# Mutating a minibinder against a bacterial GAF domain-containing protein

We start with a 68-residue minibinder that rests two helices against its target, a bacterial GAF domain-containing protein. Every structure and binding outcome I describe is a computational prediction, not a measurement.

The starting binder: MDEEEYFIKQAKVIIKAIKKAKKSGKFLLPEYQEDARDFLADLLDFYEKNGGSEEYIEAIKKIKKLIK

The target: MGEKNDIKSINEDIARRFSSIADKLKQASNIVDLLETLLDEVENKFHVPFVWFSFIEDEKNAPIIRNIASSDKLKIRLNLISRTSLEKLVLGEPKPVLINKTLKPYYKLFPERKKYFVKSMAIVPLQIKNEIIGSWNNGDVSAERYSPDMDTYFLQKCAQLISMRLAEFTASSG

Co-folded model of the target and the binder:
């Protein structure tokens, strides 16, 4: 059925979109610009309907949390979570977690536990100095968007870039 | 405003999901009904506090109609 050609075309399109996103993330001037750019690109170019963040509520994340809270666009997408809760969901691996069944354990990631029809999720850990500090979360009403057997290369590369930029901004500003 | 735009975007996706679930018979399931009512409640709560555009009000009306 042309699946091989379809897969190649999809991969080329994903690579093109990733290159575009990566260039924009590298140009971000601060935490708010970085995360708003991520939201705009993921929502508009990949058409992901639910994009939000969970950050561990501790002292070292205070600059990130304050910056997010100061943005009209970002503040409605912020979830505060305990280290124990987040690490339990993604324990041992800074790799994306894709879920399309048994979502109930992951409801802790939603602001005010508002899950709205979400049937699949991609939970993408963010790290500073090899320590998970939060997650970039993506959701869709289709269980097929984020299947556990799907390639996470794009998500991993974006997460690495976002994490690097967050580390730079928090190291320089305190 | 940004929050209203986010709700409108979500509503468009959710309306399509409800229509698909109705065609397949899945919308009769309690969890689908609960999700739709929870989203509607959040749309109404936002509207009560902040108002909304014509597009936002139309989204509320569409979801109310679909739930019935």
């Amino acid at each position: 059925m042309g699946e091989k050609n379809d897969i190649k075309s999809i991969n080329e399109d994903i690579a093109r979109r990733f290159s575009s996103i990566a260039d924009k993330l590298k140009q971000a001037s601060n935490i708010v610009d970085l995360l708003e750019t991520l939201l705009d690109e993921v929502e508009n170019k990949f058409h992901v309907p639910f994009v939000w963040f969970s950050f561990i509520e501790d002292e070292k994340n205070a600059p990130i949390i304050r910056n997010i809270a100061s943005s009209d666009k970002l503040k409605i997408r912020l979830n505060l979570i305990s280290r124990t809760s987040l690490e339990k969901l993604v324990l041992g691996e800074p790799k994306p977690v894709l879920i399309n069944k048994t979502l109930k354990p992951y409801y802790k990631l939603f602001p005010e536990r508002k899950k709205y029809f979400v049937k699949s999720m991609a939970i993408v850990p963010l790290q500073i100095k090899n320590e998970i500090i939060g997650s970039w979360n993506n959701g869709d009403v289709s269980a097929e968007r984020y299947s556990p057997d799907m390639d996470t290369y794009f998500l991993q590369k974006c997460a690495q870039l976002i994490s690097m930029r967050l580390a730079e901004f928090t190291a320089s500003s305190g | 405003m940004d929050e209203e735009e986010y709700f409108i975007k979500q509503a468009k996706v959710i309306i399509k999901a409800i229509k698909k679930a109705k065609k397949s018979g899945k919308f009769l399931l309690p969890e689908y009904q609960e999700d739709a009512r929870d989203f509607l409640a959040d749309l109404l709560d936002f509207y009560e506090k902040n108002g909304g555009s014509e597009e936002y009000i139309e989204a509320i009306k569409k979801i109310k109609k679909l739930i019935k």

The binder's first helix runs from the target's Ile76 and Arg77 across Pro49, Phe50 and Val141. Its second helix meets the target's Lys114 to Lys119 stretch, where three lysines flank the aromatic rings of Tyr116 and Phe117. Each trial mutates the best design so far, which I'll call the template.

## Trial 1: Val13 to Ala

Introduced into the starting design, Val13 to Ala produces a predicted gain in binding. This first-helix residue touches the target's Pro49 and Val141 both before and after. Elsewhere, binder Tyr6 picks up target Phe50, while binder Asp35 gains contact with target Tyr116 and loses a hydrogen bond to the Phe117 backbone. Perhaps the smaller side chain lets the helix settle more comfortably. Ala13 joins the template.

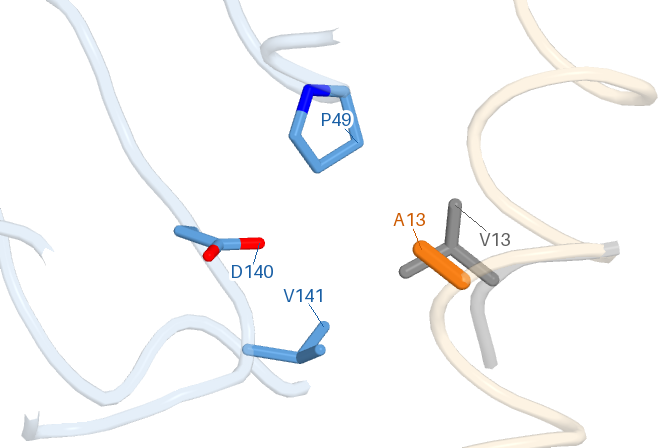
Val13 to Ala, with the old side chain in gray, the new one in orange, and target Pro49, Asp140 and Val141 in blue. Throughout, dashed lines are the polar contacts of just the one model drawn; a bond that most other predictions lack is treated as absent in the text.

## Trial 2: Phe27 to Tyr and Asp35 to Ala

Phe27 to Tyr with Asp35 to Ala makes the design bind far worse in the prediction, leaving no reliable placement on the target. In the template, loop residue Phe27 only grazes target Phe117. Asp35, on the second helix, forms salt bridges with target Lys115 and Lys119, which alanine cannot do. That is a plausible cost, but the two mutations aren't separated. The template stays.

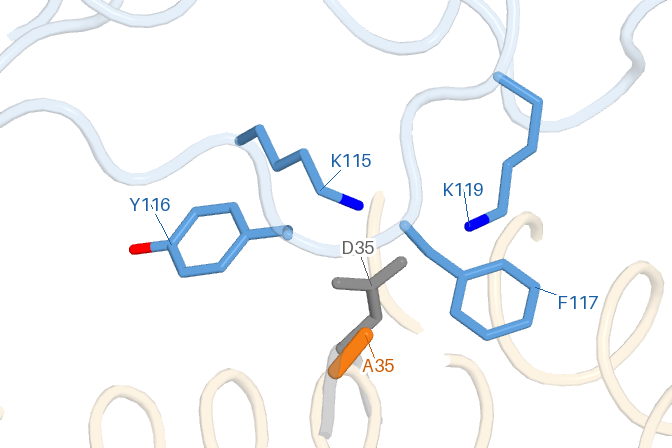
Asp35 to Ala, overlaid on the earlier pose, with target Lys115, Tyr116, Phe117 and Lys119.

## Trial 3: Met1 to Ser and Asp2 to Ala

Relative to the template, Met1 to Ser with Asp2 to Ala makes a better predicted binder. Position 1 has no lasting target contact either way, and position 2, at the start of the first helix, stays against target Lys73. Removing a negative charge near target Asp72 might help, though the contacts don't explain the gain. Both mutations carry forward.

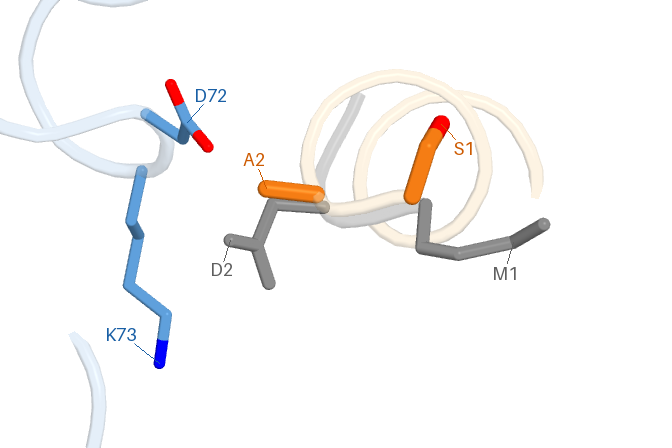
Met1 to Ser and Asp2 to Ala, with target Asp72 and Lys73.

## Trial 4: Asp35 to Thr and Phe39 to Arg

I'd call Asp35 to Thr with Phe39 to Arg a heavy loser for predicted binding. No dependable pose emerges. Threonine lacks the charge that paired Asp35 with the target's lysines, and arginine replaces a second-helix ring that lay against target Tyr116. Together they make this face more positive, which probably suits the lysine-rich stretch poorly. We keep neither.

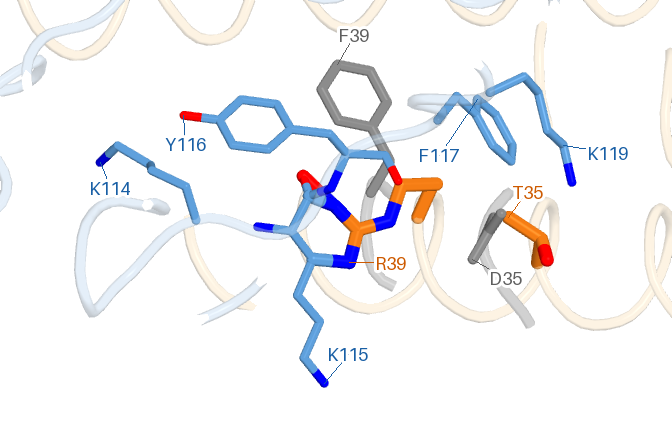
Asp35 to Thr and Phe39 to Arg, with target Lys114, Lys115, Tyr116, Phe117 and Lys119.

## Trial 5: Glu3 to Lys and Lys16 to Ile

Now take the binder carrying Glu3 to Lys and Lys16 to Ile, which outperforms the template in modelled binding. Both sit on the first helix. Position 3 touches target Ile76 with either charge, position 16 makes no persistent contact with either side chain, and binder Ala2 now reaches target Asp72. Lysine may be more welcome near that aspartate, but we can't credit either mutation alone. Both enter the template.

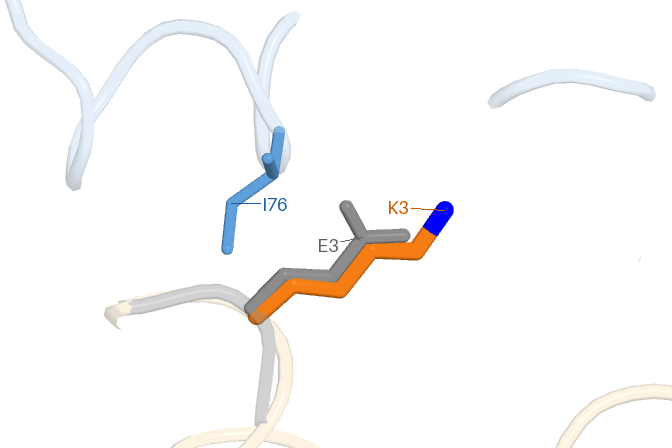
Glu3 to Lys, with target Ile76.

## Trial 6: Ala13 to Leu

Under Ala13 to Leu, the interface is predicted to become much weaker. Leucine keeps contact with target Pro49 but loses Val141. Binder Tyr6 loses both target Phe50 and a hydrogen bond to the Val51 backbone, and binder Ala36 leaves target Phe117. With alanine ahead of both valine and leucine, I infer that bulk here wedges the surfaces apart. Ala13 stays.

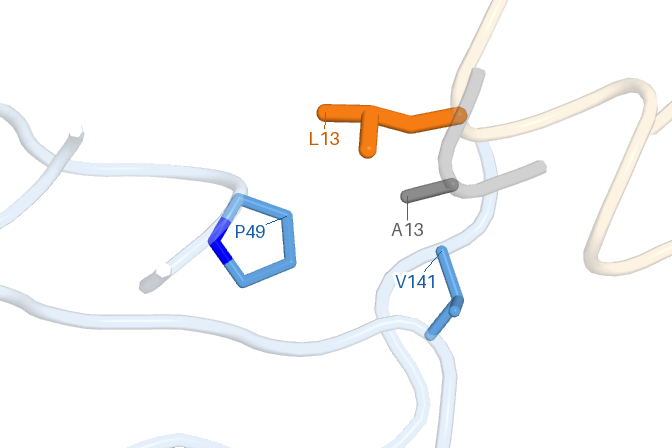
Ala13 to Leu, with target Pro49 and Val141.

## Trial 7: Ala17 to Gly

Introduced into the template, Ala17 to Gly produces essentially no net change in predicted binding. Alanine's methyl group, on the first helix, rests against target Phe117 and Val141, whereas glycine hardly reaches them. Meanwhile binder Ile14 gains contact with target Phe50, which may compensate. The template keeps alanine.

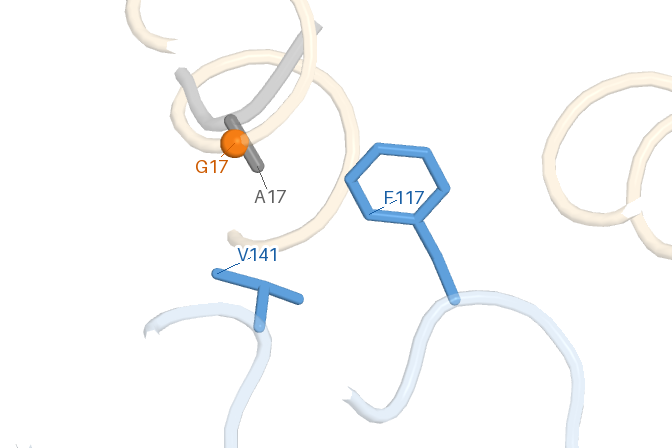
Ala17 to Gly, with target Phe117 and Val141.

## Trial 8: Ala2 to Trp and Ala17 to Phe

Ala2 to Trp with Ala17 to Phe makes the design bind worse, as computed. The rings keep the alanines' target partners: Asp72 and Lys73 for position 2, Phe117 and Val141 for position 17. However, binder Glu31 loses its salt bridge to target Lys115, so the added bulk at one or both sites may shift the binder. Neither is kept.

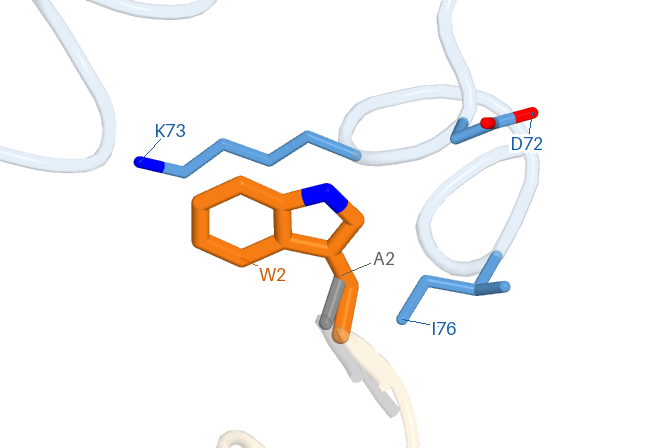
Ala2 to Trp, with target Asp72, Lys73 and Ile76.

## Trial 9: Lys3 to Glu and Asp35 to Ser

Relative to the template, Lys3 to Glu with Asp35 to Ser makes a far poorer predicted binder. Serine still touches target Tyr116 and Phe117 and hydrogen-bonds to the Tyr116 backbone, but both of aspartate's salt bridges vanish, as does binder Glu31's bridge to target Lys119. Glu3 stays on target Ile76, while binder Ala2 loses target Asp72. A hydrogen bond seems a poor substitute for charge pairing, though both mutations may contribute. The template stands.

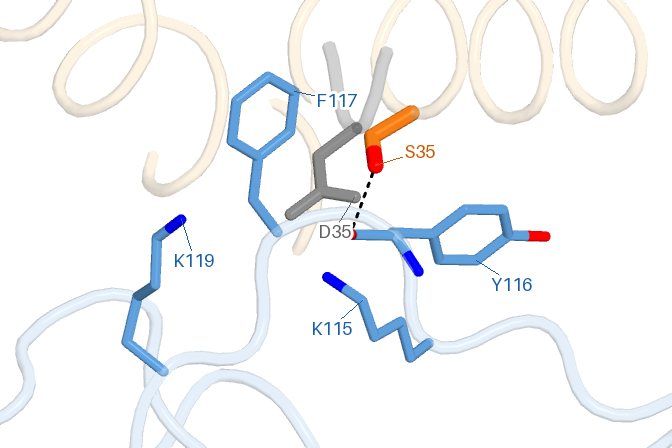
Asp35 to Ser, with target Lys115, Tyr116, Phe117 and Lys119.

## Trial 10: Ala2 to Lys and Ile14 to Glu

I'd call Ala2 to Lys with Ile14 to Glu a loser by a wide margin in predicted binding. The binder's position becomes uncertain. In the template, Ala2 lies against target Asp72 and Lys73, and first-helix Ile14 makes a hydrophobic contact with target Phe117. Burying a carboxylate beside that ring would probably be costly, although the lysine's share is unknown. We drop both.

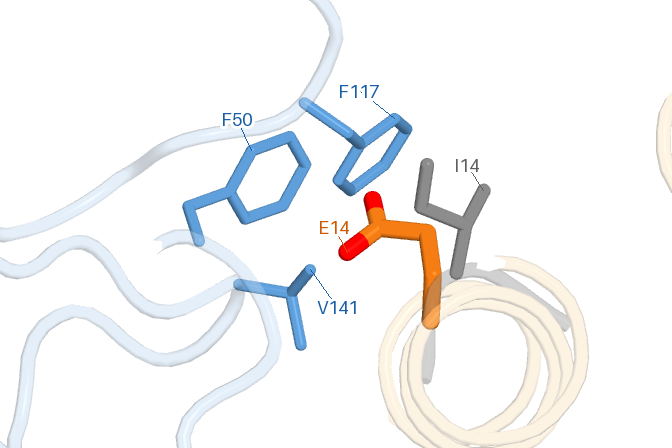
Ile14 to Glu, overlaid on the earlier pose, with target Phe50, Phe117 and Val141.

## Trial 11: Lys9 to Arg and Phe39 to Ile

Next is the binder carrying Lys9 to Arg and Phe39 to Ile, which greatly underperforms the template in modelled binding and has no trustworthy pose. First-helix Lys9 pairs with target Glu43 in the template, and arginine keeps the charge in a different shape. Isoleucine replaces the flat ring beside target Tyr116 with a branched chain. Either could spoil the fit, and neither carries forward.

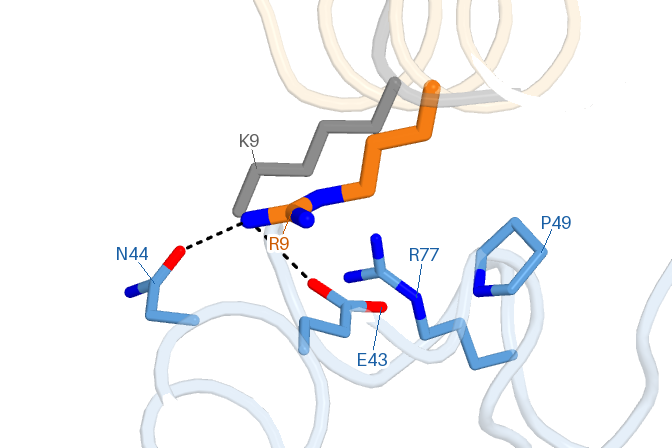
Lys9 to Arg, with target Glu43, Asn44, Pro49 and Arg77.

## Trial 12: Asp35 to Asn and Phe39 to Pro

Under Asp35 to Asn and Phe39 to Pro, the interface is expected to become far weaker. The binder can't be placed with confidence. Asparagine has roughly aspartate's shape but no charge for the target's lysines. Proline removes the ring that met target Tyr116 and probably distorts the second helix. The template is unchanged.

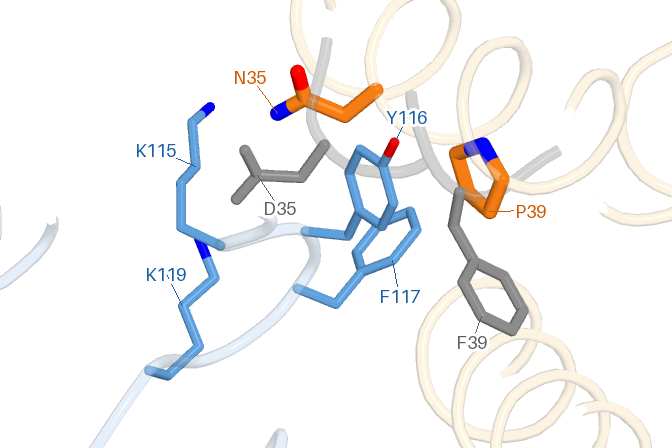
Asp35 to Asn and Phe39 to Pro, with target Lys115, Tyr116, Phe117 and Lys119.

## Trial 13: Phe39 to Trp

Introduced alone, Phe39 to Trp produces a large predicted loss in binding. Position 39 switches from target Tyr116 to Phe117, while the binder's Ala17 and Ile18 both lose Phe117. Binder Glu31 also loses its bridge to target Lys115. The larger ring appears to disturb the packing of both helices. Phe39 stays.

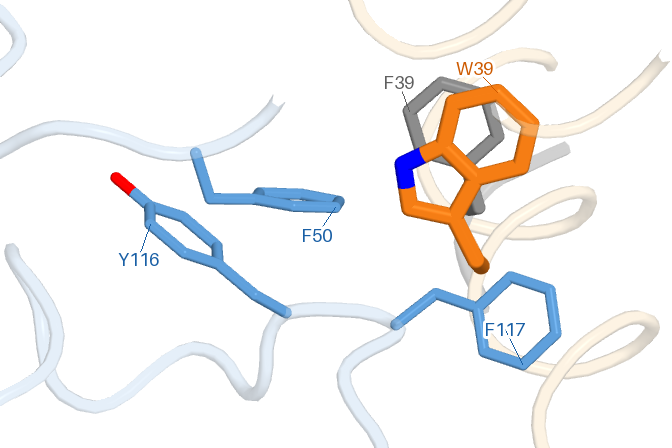
Phe39 to Trp, with target Phe50, Tyr116 and Phe117.

## Trial 14: Phe39 to Leu

Phe39 to Leu makes the design bind far worse in the prediction. Leucine still touches target Tyr116, and only binder Ala36's contact with target Phe117 disappears, which hardly explains so large a drop. Taken with tryptophan, this suggests the site needs phenylalanine's size and flat shape as well as its hydrophobicity. We keep the template.

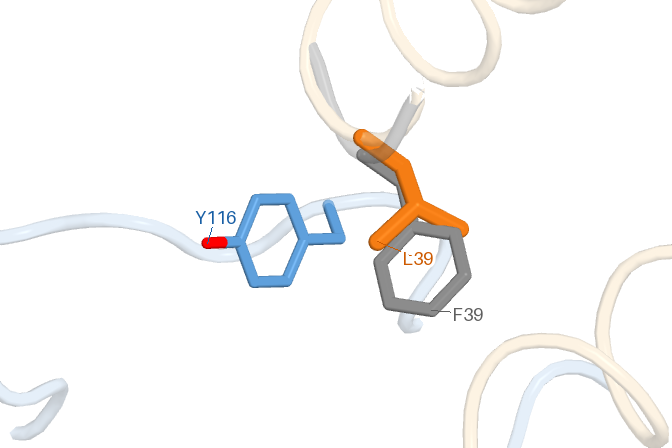
Phe39 to Leu, with target Tyr116.

## Trial 15: Gln10 to Lys

Relative to the template, Gln10 to Lys makes a much poorer predicted binder, with no convincing placement. Neutral Gln10, on the first helix, lies against target Phe50. Lysine may bury a positive charge there, or be repelled by target Lys114 and Lys115. Gln10 stays.

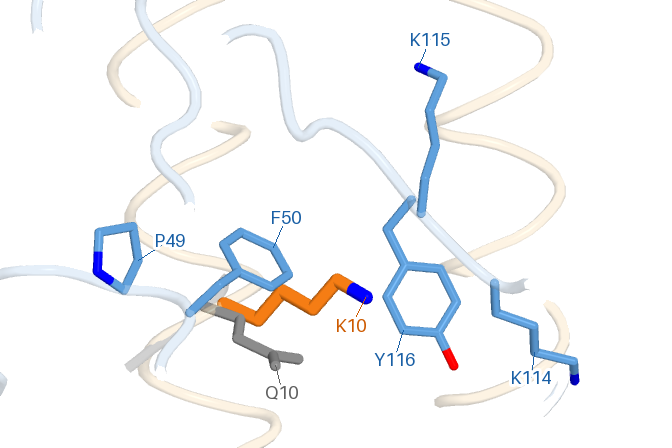
Gln10 to Lys, overlaid on the earlier pose, with target Pro49, Phe50, Lys114, Lys115 and Tyr116.

## What this target wants

The best design is the template from trial 5, carrying Met1 to Ser, Asp2 to Ala, Glu3 to Lys, Val13 to Ala and Lys16 to Ile. It is predicted to bind far better than the start, with a confidently modelled interface.

Its sequence: SAKEEYFIKQAKAIIIAIKKAKKSGKFLLPEYQEDARDFLADLLDFYEKNGGSEEYIEAIKKIKKLIK

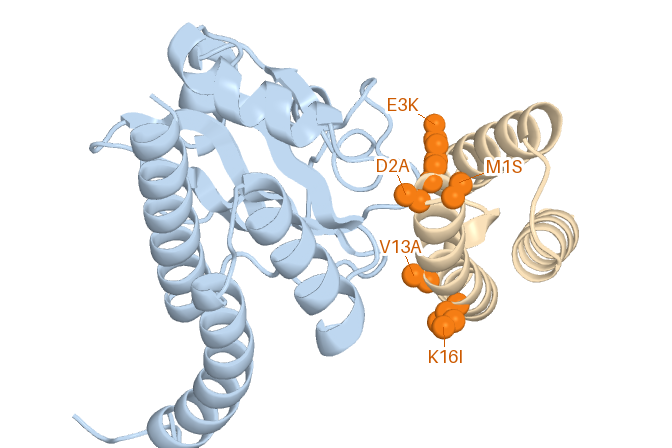
The final complex, with the target in pale blue, the binder in pale orange, and side chains that differ from the start as orange spheres.

On the binder's second helix, the predictions favor acidic side chains facing the target's lysines: Glu31 and Asp35 for Lys115 and Lys119, and Asp42 for Lys114. Every variant lacking Asp35 fares far worse, though each carries another mutation. The evidence is more direct for phenylalanine at 39, against target Tyr116, where both tryptophan and leucine are costly on their own.

On the first helix, they favor a small alanine at 13, against target Pro49 and Val141, and neutral glutamine at 10, against target Phe50. The best model also lays binder Tyr6 across target Phe50, Ile76 and Arg77, pairs binder Lys9 with target Glu43, and surrounds target Phe117 with the binder's Ile14, Ala17, Ile18, Tyr32 and Ala36. Position 17 tolerates glycine.

So the predictions advise against bulk at 13, lysine at 10 and replacing Phe39. Less directly, from paired mutations, they also warn against removing the charge at 35, putting a charge at 14, and adding large rings at 2 and 17 together.